# Recognizing a charged helical surface: a nanobody against ribonuclease P protein

A helical surface rich in lysine, arginine, glutamate, serine and threonine poses an awkward chemical problem. Water already solvates these side chains well, so a binder must replace what it displaces, accommodate charges of both signs and find nonpolar surface to bury. Here that surface belongs to the ribonuclease P protein component from Actinomycetota, and the binder is a 120-residue nanobody. Every structure and binding outcome below is computed, and none has been measured.

Target sequence: MLPVDARLTSSSDFARATKSGIRVTSQHFVGYLYLSPVTNESSAKCGLIISKSVGGSVKRHRVARKVRHAVAPTISSLPTGSLLVIRALGQDGDSNIETEITELISKLISRSEKVAAK

Starting nanobody: QVQLVESGGGLVQAGGSLRLSCAASGFTDDNYTMNWFRRAPGKEREFVAAITVRLGGTFYTDSVQGRFTISRDHAKNTVSLQMNSLRPEDTAVYYCAAFWYDGGKFYDYWGQGTRVTVSA

Computed backbone of the complex, before any changes:
Amino acid sequence: MLPVDARLTSSSDFARATKSGIRVTSQHFVGYLYLSPVTNESSAKCGLIISKSVGGSVKRHRVARKVRHAVAPTISSLPTGSLLVIRALGQDGDSNIETEITELISKLISRSEKVAAK
Amino acid sequence: QVQLVESGGGLVQAGGSLRLSCAASGFTDDNYTMNWFRRAPGKEREFVAAITVRLGGTFYTDSVQGRFTISRDHAKNTVSLQMNSLRPEDTAVYYCAAFWYDGGKFYDYWGQGTRVTVSA
């Protein structure tokens, strides 16, 4: 489970990740990863955007819980100051969320490393 | 052209160890992740572990955390998965995958897979 202190809550940080971050789309999610350009001691944080197109309140909370569970093993491996935002687009079948999210994060990282190498 | 070749699969008793290797060739930079995925009979593909090639960060799925270690040999462009304390539920075909971002596009490369069987 993603710790509370690793949860992104600031609207300005959400905007920074979605407007300035690296973007990758998977079948059911969009991922945004913002890498801080300065050294900072803040741990990486993850926020979620779960649209009403996903379903009712119960379903949206279930999707959010599963996404946070899938993100938790990877968040500490992101550079300090990183902002990760996961947007859910619509959801069928719960069995693949972990695999889809980890594949998405792996792709976000590969794209971010390419940009940083320049 | 990019190629990934897995090796090291086999039959092992529960509690035992195996080391898988993935040799990568054809990449023109270090801006990719090397990943291990697995597929058990009748199940969907699941993520196991990943390493970022340039930065060396590692990620694991919860069920293997503390038992499996992914590592990279810089000189040989080889990524290994050391699998300890194996359980019957680790039985699967293990696939090496690389996700490379180059020229504005993602390139997904997959090996052919290596079979791991863990007997009770």

Residues are numbered sequentially along each chain, without an antibody numbering scheme. Each mutant is compared with the reference, the best design up to that point.

## 1. F59N

If F59N is made, binding to the target is likely to be far poorer. In CDR2 of the reference, F59 rests against target T74, S77 and I109. The mutant cannot be placed reliably, plausibly because a small polar amide is a poor substitute for the ring covering this patch.

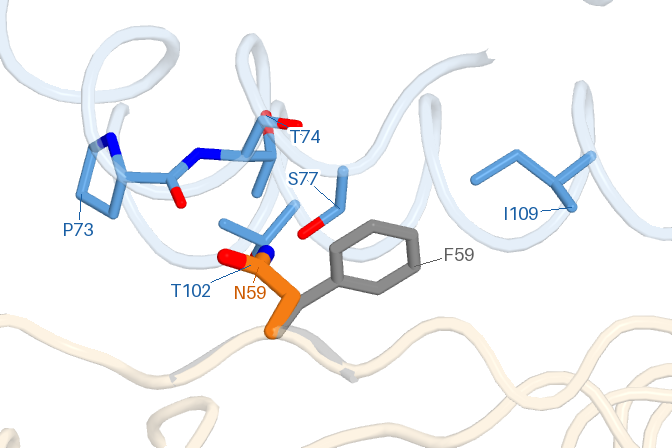
F59N laid onto the reference pose, with the old side chain gray, the new one orange and target residues, including T74, S77 and I109, blue. Here and below, any dashes link polar atoms that lie close in one sampled model; the text counts only contacts that most of the models share.

## 2. T58I and F106Y

Modeling suggests that T58I with F106Y, versus the reference, loosens binding. Binder T58 in CDR2 makes a backbone hydrogen bond to target S77, while F106 in CDR3 lies against target V24, K107 and R111. The mutant has no dependable pose, and the loss cannot be assigned to either mutation.

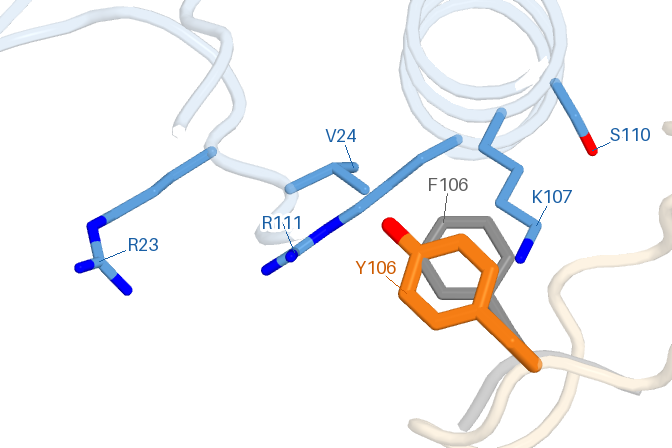
F106Y with target V24, K107, S110 and R111.

## 3. T33N and N35I

Grafting T33N and N35I onto the reference greatly loosens its predicted grip. Both CDR1 residues meet target S106 in the reference, T33 by packing and N35 by a hydrogen bond. An isoleucine side chain cannot supply that bond, which may be part of why no convincing complex emerges.

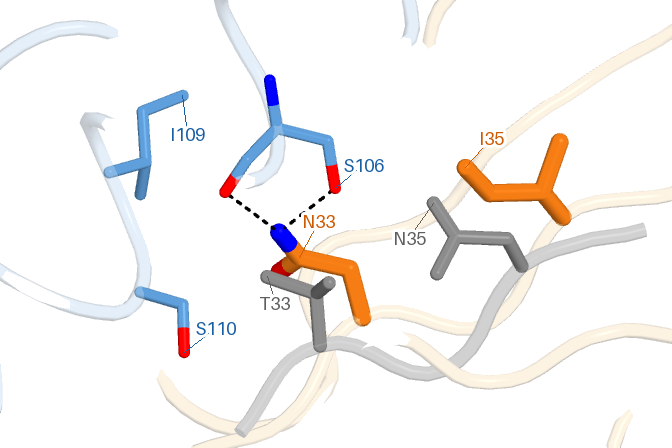
T33N and N35I with target S106, I109 and S110.

## 4. L55R

The L55R mutant is classified, by prediction, as affinity-enhancing. In CDR2, leucine merely leans on target E113. Arginine keeps that packing, reaches target P79 and forms a salt bridge with E113. A long aliphatic stem ending in a positive charge appears to suit this spot, even though framework E44 loses touch with target N96. This mutant becomes the reference.

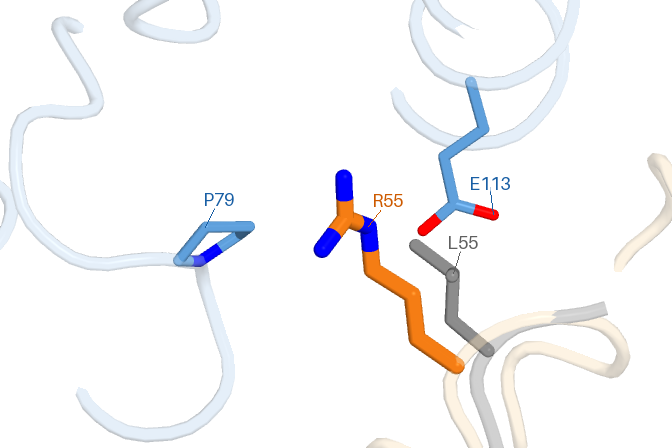
L55R with target P79 and E113.

## 5. D102V

Introduce D102V and the expected result is a steep decline in binding. D102 in CDR3 forms a salt bridge with target K114, and the valine mutant has no reliable placement. The likely cause is the removal of a countercharge from beside the lysine.

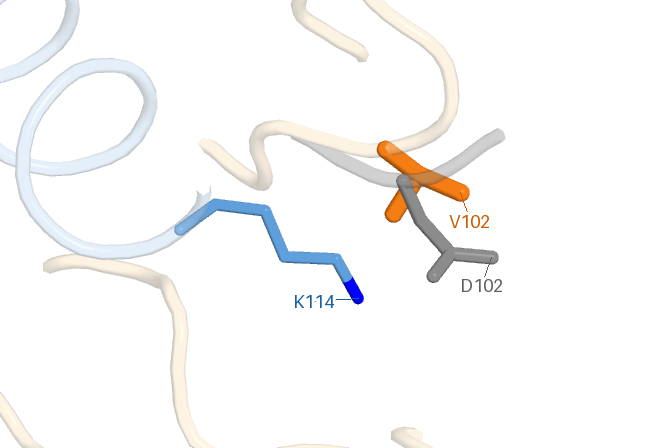
D102V laid onto the reference pose, with target K114.

## 6. F99S and Y101H

Once F99S and Y101H are introduced, the predicted interaction weakens sharply. In CDR3, F99 lies across target E103, S106 and K107, while binder Y101 hydrogen-bonds to target R111 and contacts K114. Both replacements are smaller, so lost packing is a reasonable guess, but the mutant's geometry is too uncertain to confirm it.

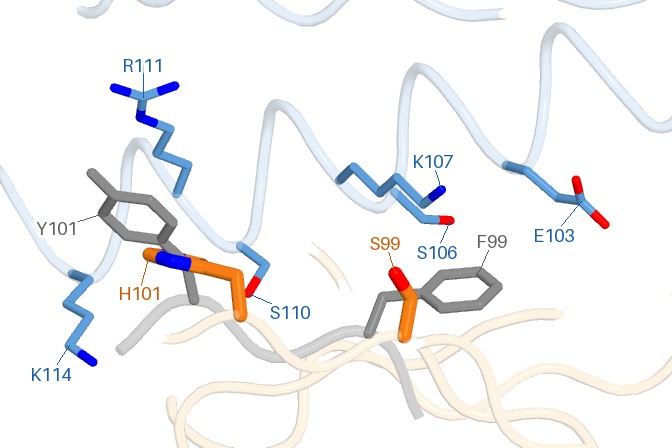
F99S and Y101H with target E103, S106, K107, R111 and K114.

## 7. N35D and D108I

If N35D and D108I are made, binding is likely to be much poorer. Binder N35 hydrogen-bonds to target S106, and D108 in CDR3 pairs with target K107 despite the nearby negative charge of E103. No trustworthy pose results. Burying a new charge at position 35 or losing the salt bridge at 108 could each be responsible.

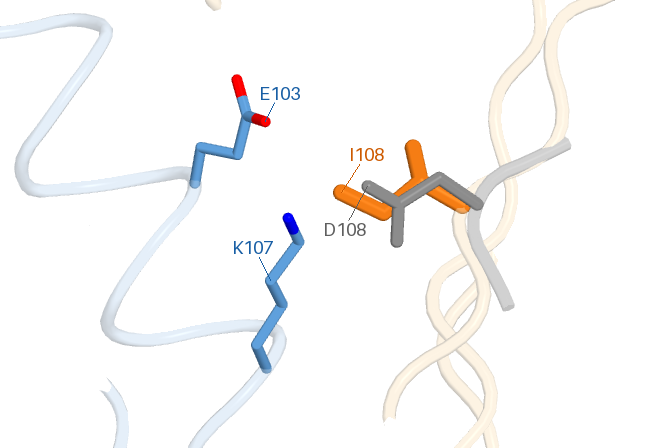
D108I laid onto the reference pose, with target E103 and K107.

## 8. N31T and F106D

The modeled complex suggests that N31T with F106D tightens binding greatly. In CDR1, N31 only packs against target K114, whereas threonine also touches E113 and makes a backbone hydrogen bond to S110. Binder position 106 trades aromatic packing against target V24, K107 and R111 for a salt bridge with R111, which in turn loses its hydrogen bond to binder Y101.

Better charge matching may contribute, although the two mutations are not tested separately. Both pass into the new reference.

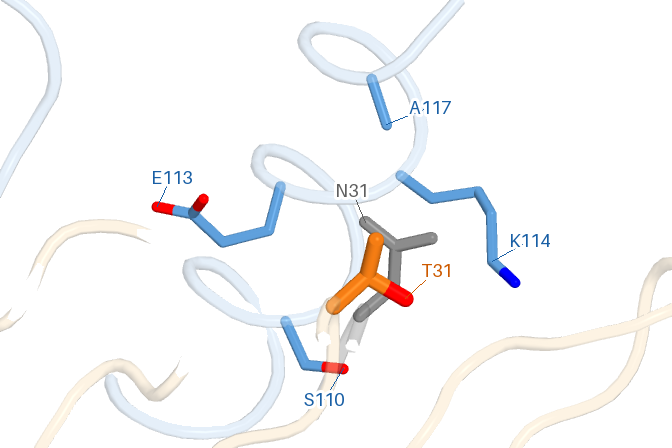
N31T with target S110, E113, K114 and A117.

## 9. F59T and F99H

Grafting F59T and F99H onto the reference loosens its modeled grip severely. Binder F59 now spans target P73, T74, S77, T102, S106 and I109, but threonine reaches only P73 and T74, hydrogen-bonding to the latter. At binder position 99, histidine contacts target K107 and S110 but gives up E103 and S106. Lost coverage at either position could explain the decline.

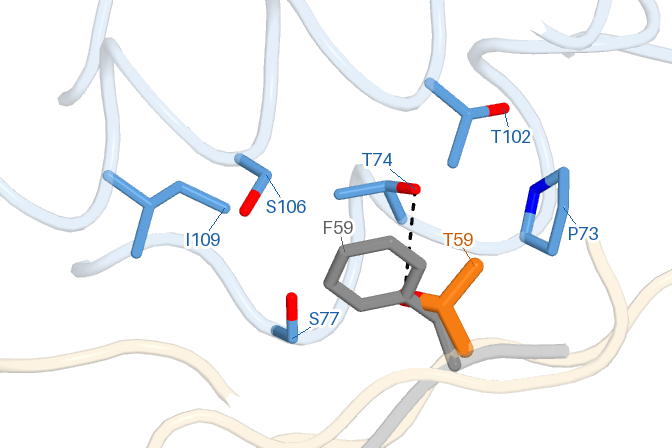
F59T with target P73, T74, S77, T102, S106 and I109.

## 10. F59T and Y101Q

The mutant carrying F59T and Y101Q is predicted to be strongly affinity-reducing. Threonine again withdraws from target T102, S106 and I109, this time hydrogen-bonding to S77. Glutamine keeps the backbone hydrogen bonds of binder Y101 to target S110 and K114 but no longer packs against K114. Framework contacts with target T99 and H69 also lapse. Suspicion falls on the recurring F59T, though it is not isolated.

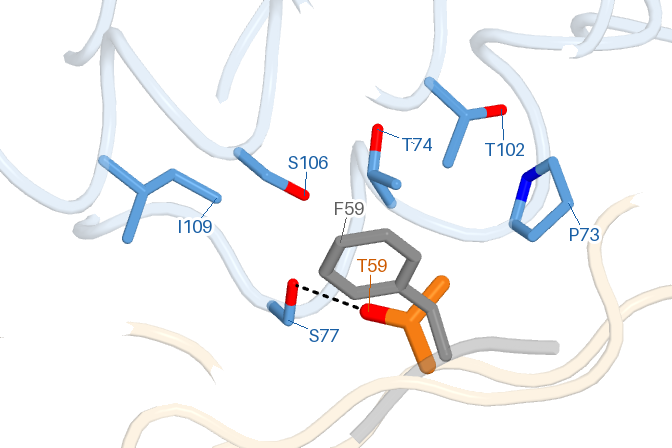
F59T with target residues including T74, S77 and I109.

## 11. T33H

Introduce T33H and predicted binding falls steeply. Binder T33 hydrogen-bonds to target S106 and nestles against I109 and S110. Histidine bonds to both the side chain and backbone of S106 but leaves S110, while binder F47 and T52 lose packing against target T99 and I109, respectively. The larger ring seems to gain local bonding at the expense of the overall fit.

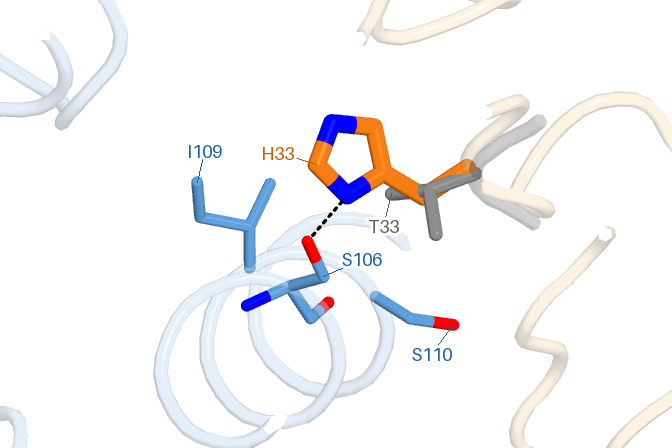
T33H with target S106, I109 and S110.

## 12. R54Y

Once R54Y is introduced, the computed interaction weakens greatly. R54 in CDR2 touches target A117, whereas tyrosine settles against P79 and E113 and makes a backbone hydrogen bond to the latter. Its binder neighbor R55 loses both its packing and its salt bridge with E113, suggesting that the ring displaces a better partner for the glutamate.

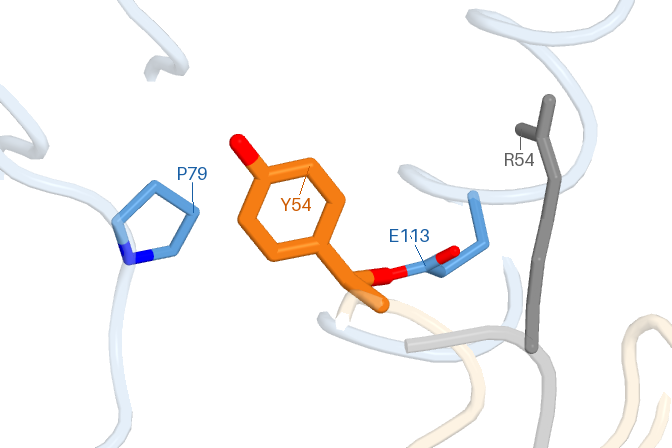
R54Y with target P79 and E113, the old binder laid onto the new pose.

## 13. T31I

If T31I is made, binding is likely to be comparable. Isoleucine retains none of threonine's steady contacts with target S110, E113 and K114, and binder Y101 loses its backbone hydrogen bond to S110. The contacts do not explain why this costs so little, but threonine itself appears dispensable. The reference keeps T31.

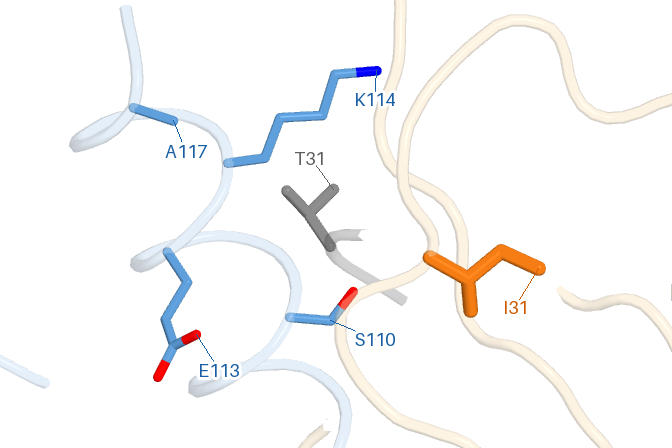
T31I with target S110, E113, K114 and A117.

## 14. F59Q

The modeled complex suggests that F59Q loosens binding greatly. Of the broad target patch beneath the phenylalanine, glutamine touches only T74, and binder F47 and T52 also lose packing. Asparagine, threonine and glutamine at this position all accompany large predicted losses, consistent with a need for a wide nonpolar face.

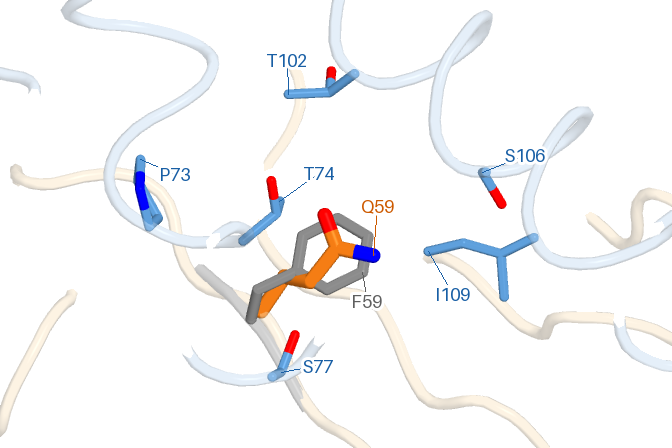
F59Q with target P73, T74, S77, T102, S106 and I109.

## 15. T52I and Y101E

Grafting T52I and Y101E onto the reference improves its predicted grip. In CDR2, T52 touches only target I109, while isoleucine extends to S77 and E113. Like the tyrosine it replaces, binder E101 lies against target R111 and K114, keeping the backbone hydrogen bond to K114 but losing that to S110. Binder T31 gains a hydrogen bond to target K114.

Wider packing and a negative charge near basic residues may each help, although E101 forms no salt bridge in the model. Both mutations are carried forward.

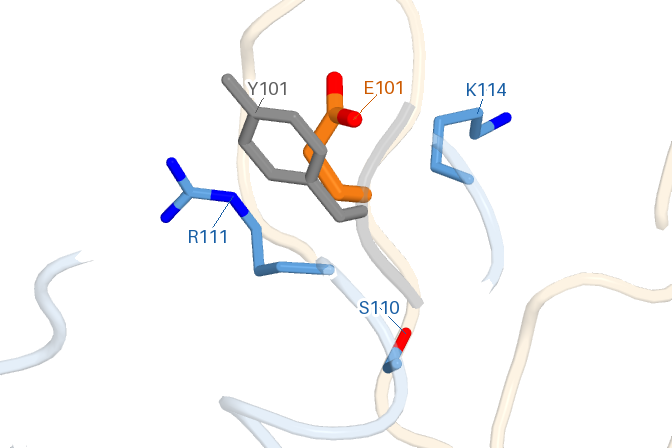
Y101E with target S110, R111 and K114.

## 16. F99Y

The F99Y mutant is computed to be affinity-neutral. Tyrosine preserves the ring's packing against target E103, S106 and K107 and the backbone hydrogen bond to S110. It adds a hydrogen bond to E103, which perhaps only repays the cost of removing water from the partners. The reference keeps F99.

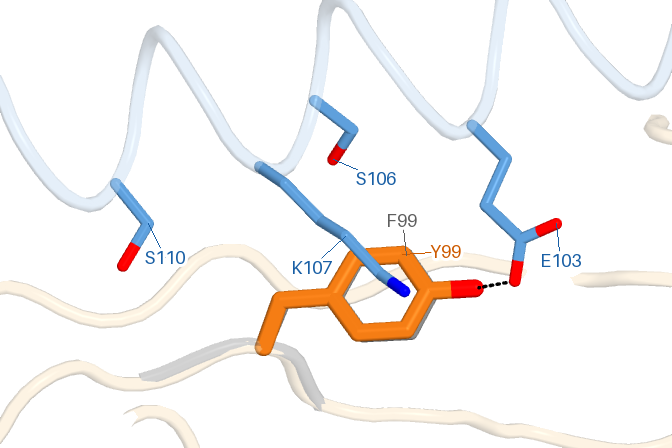
F99Y with target E103, S106, K107 and S110.

## What the site asks of a binder

The best design overall is mutant 15, which carries N31T, T52I, L55R, Y101E and F106D. It is predicted to bind far better than the starting nanobody, and its interface is modeled with confidence.

Final sequence: QVQLVESGGGLVQAGGSLRLSCAASGFTDDTYTMNWFRRAPGKEREFVAAIIVRRGGTFYTDSVQGRFTISRDHAKNTVSLQMNSLRPEDTAVYYCAAFWEDGGKDYDYWGQGTRVTVSA

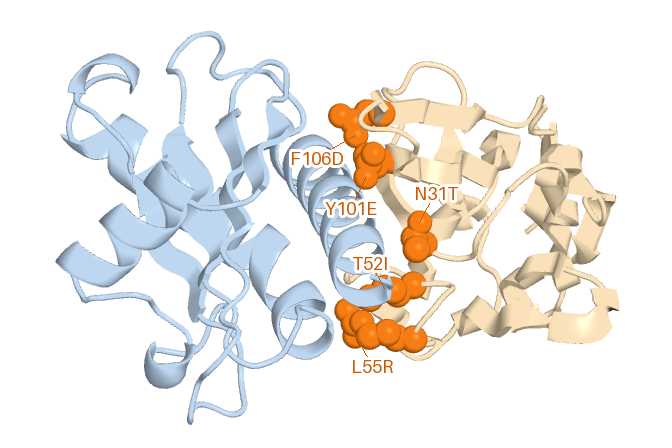
The final complex, with the target pale blue, the binder pale orange and side chains that differ from the start as orange spheres.

The predictions favor an aromatic core. Binder F59 bridges the target helices bearing T74 and I109, with I52 also meeting I109, and binder position 99 accepts phenylalanine or tyrosine. Compact, neutral polar residues, binder T33 and N35, suit target S106. Framework F37 and F47 add packing around target T99, although neither is varied here.

Around this core, the predictions favor locally matched charges. Binder D29 and D102 pair with target K114, D106 with target R111, and D108 with target K107, while binder R54 and R55 meet the acidic target E113. Binder position 31 is more forgiving, accepting threonine or isoleucine.

The predictions disfavor smaller polar residues at binder position 59, a bulky ring at 33, loss of the carboxylate at 102, and a ring at 54 that displaces R55. On this surface, an added hydrogen bond is not expected to make up for lost packing or a broken salt bridge.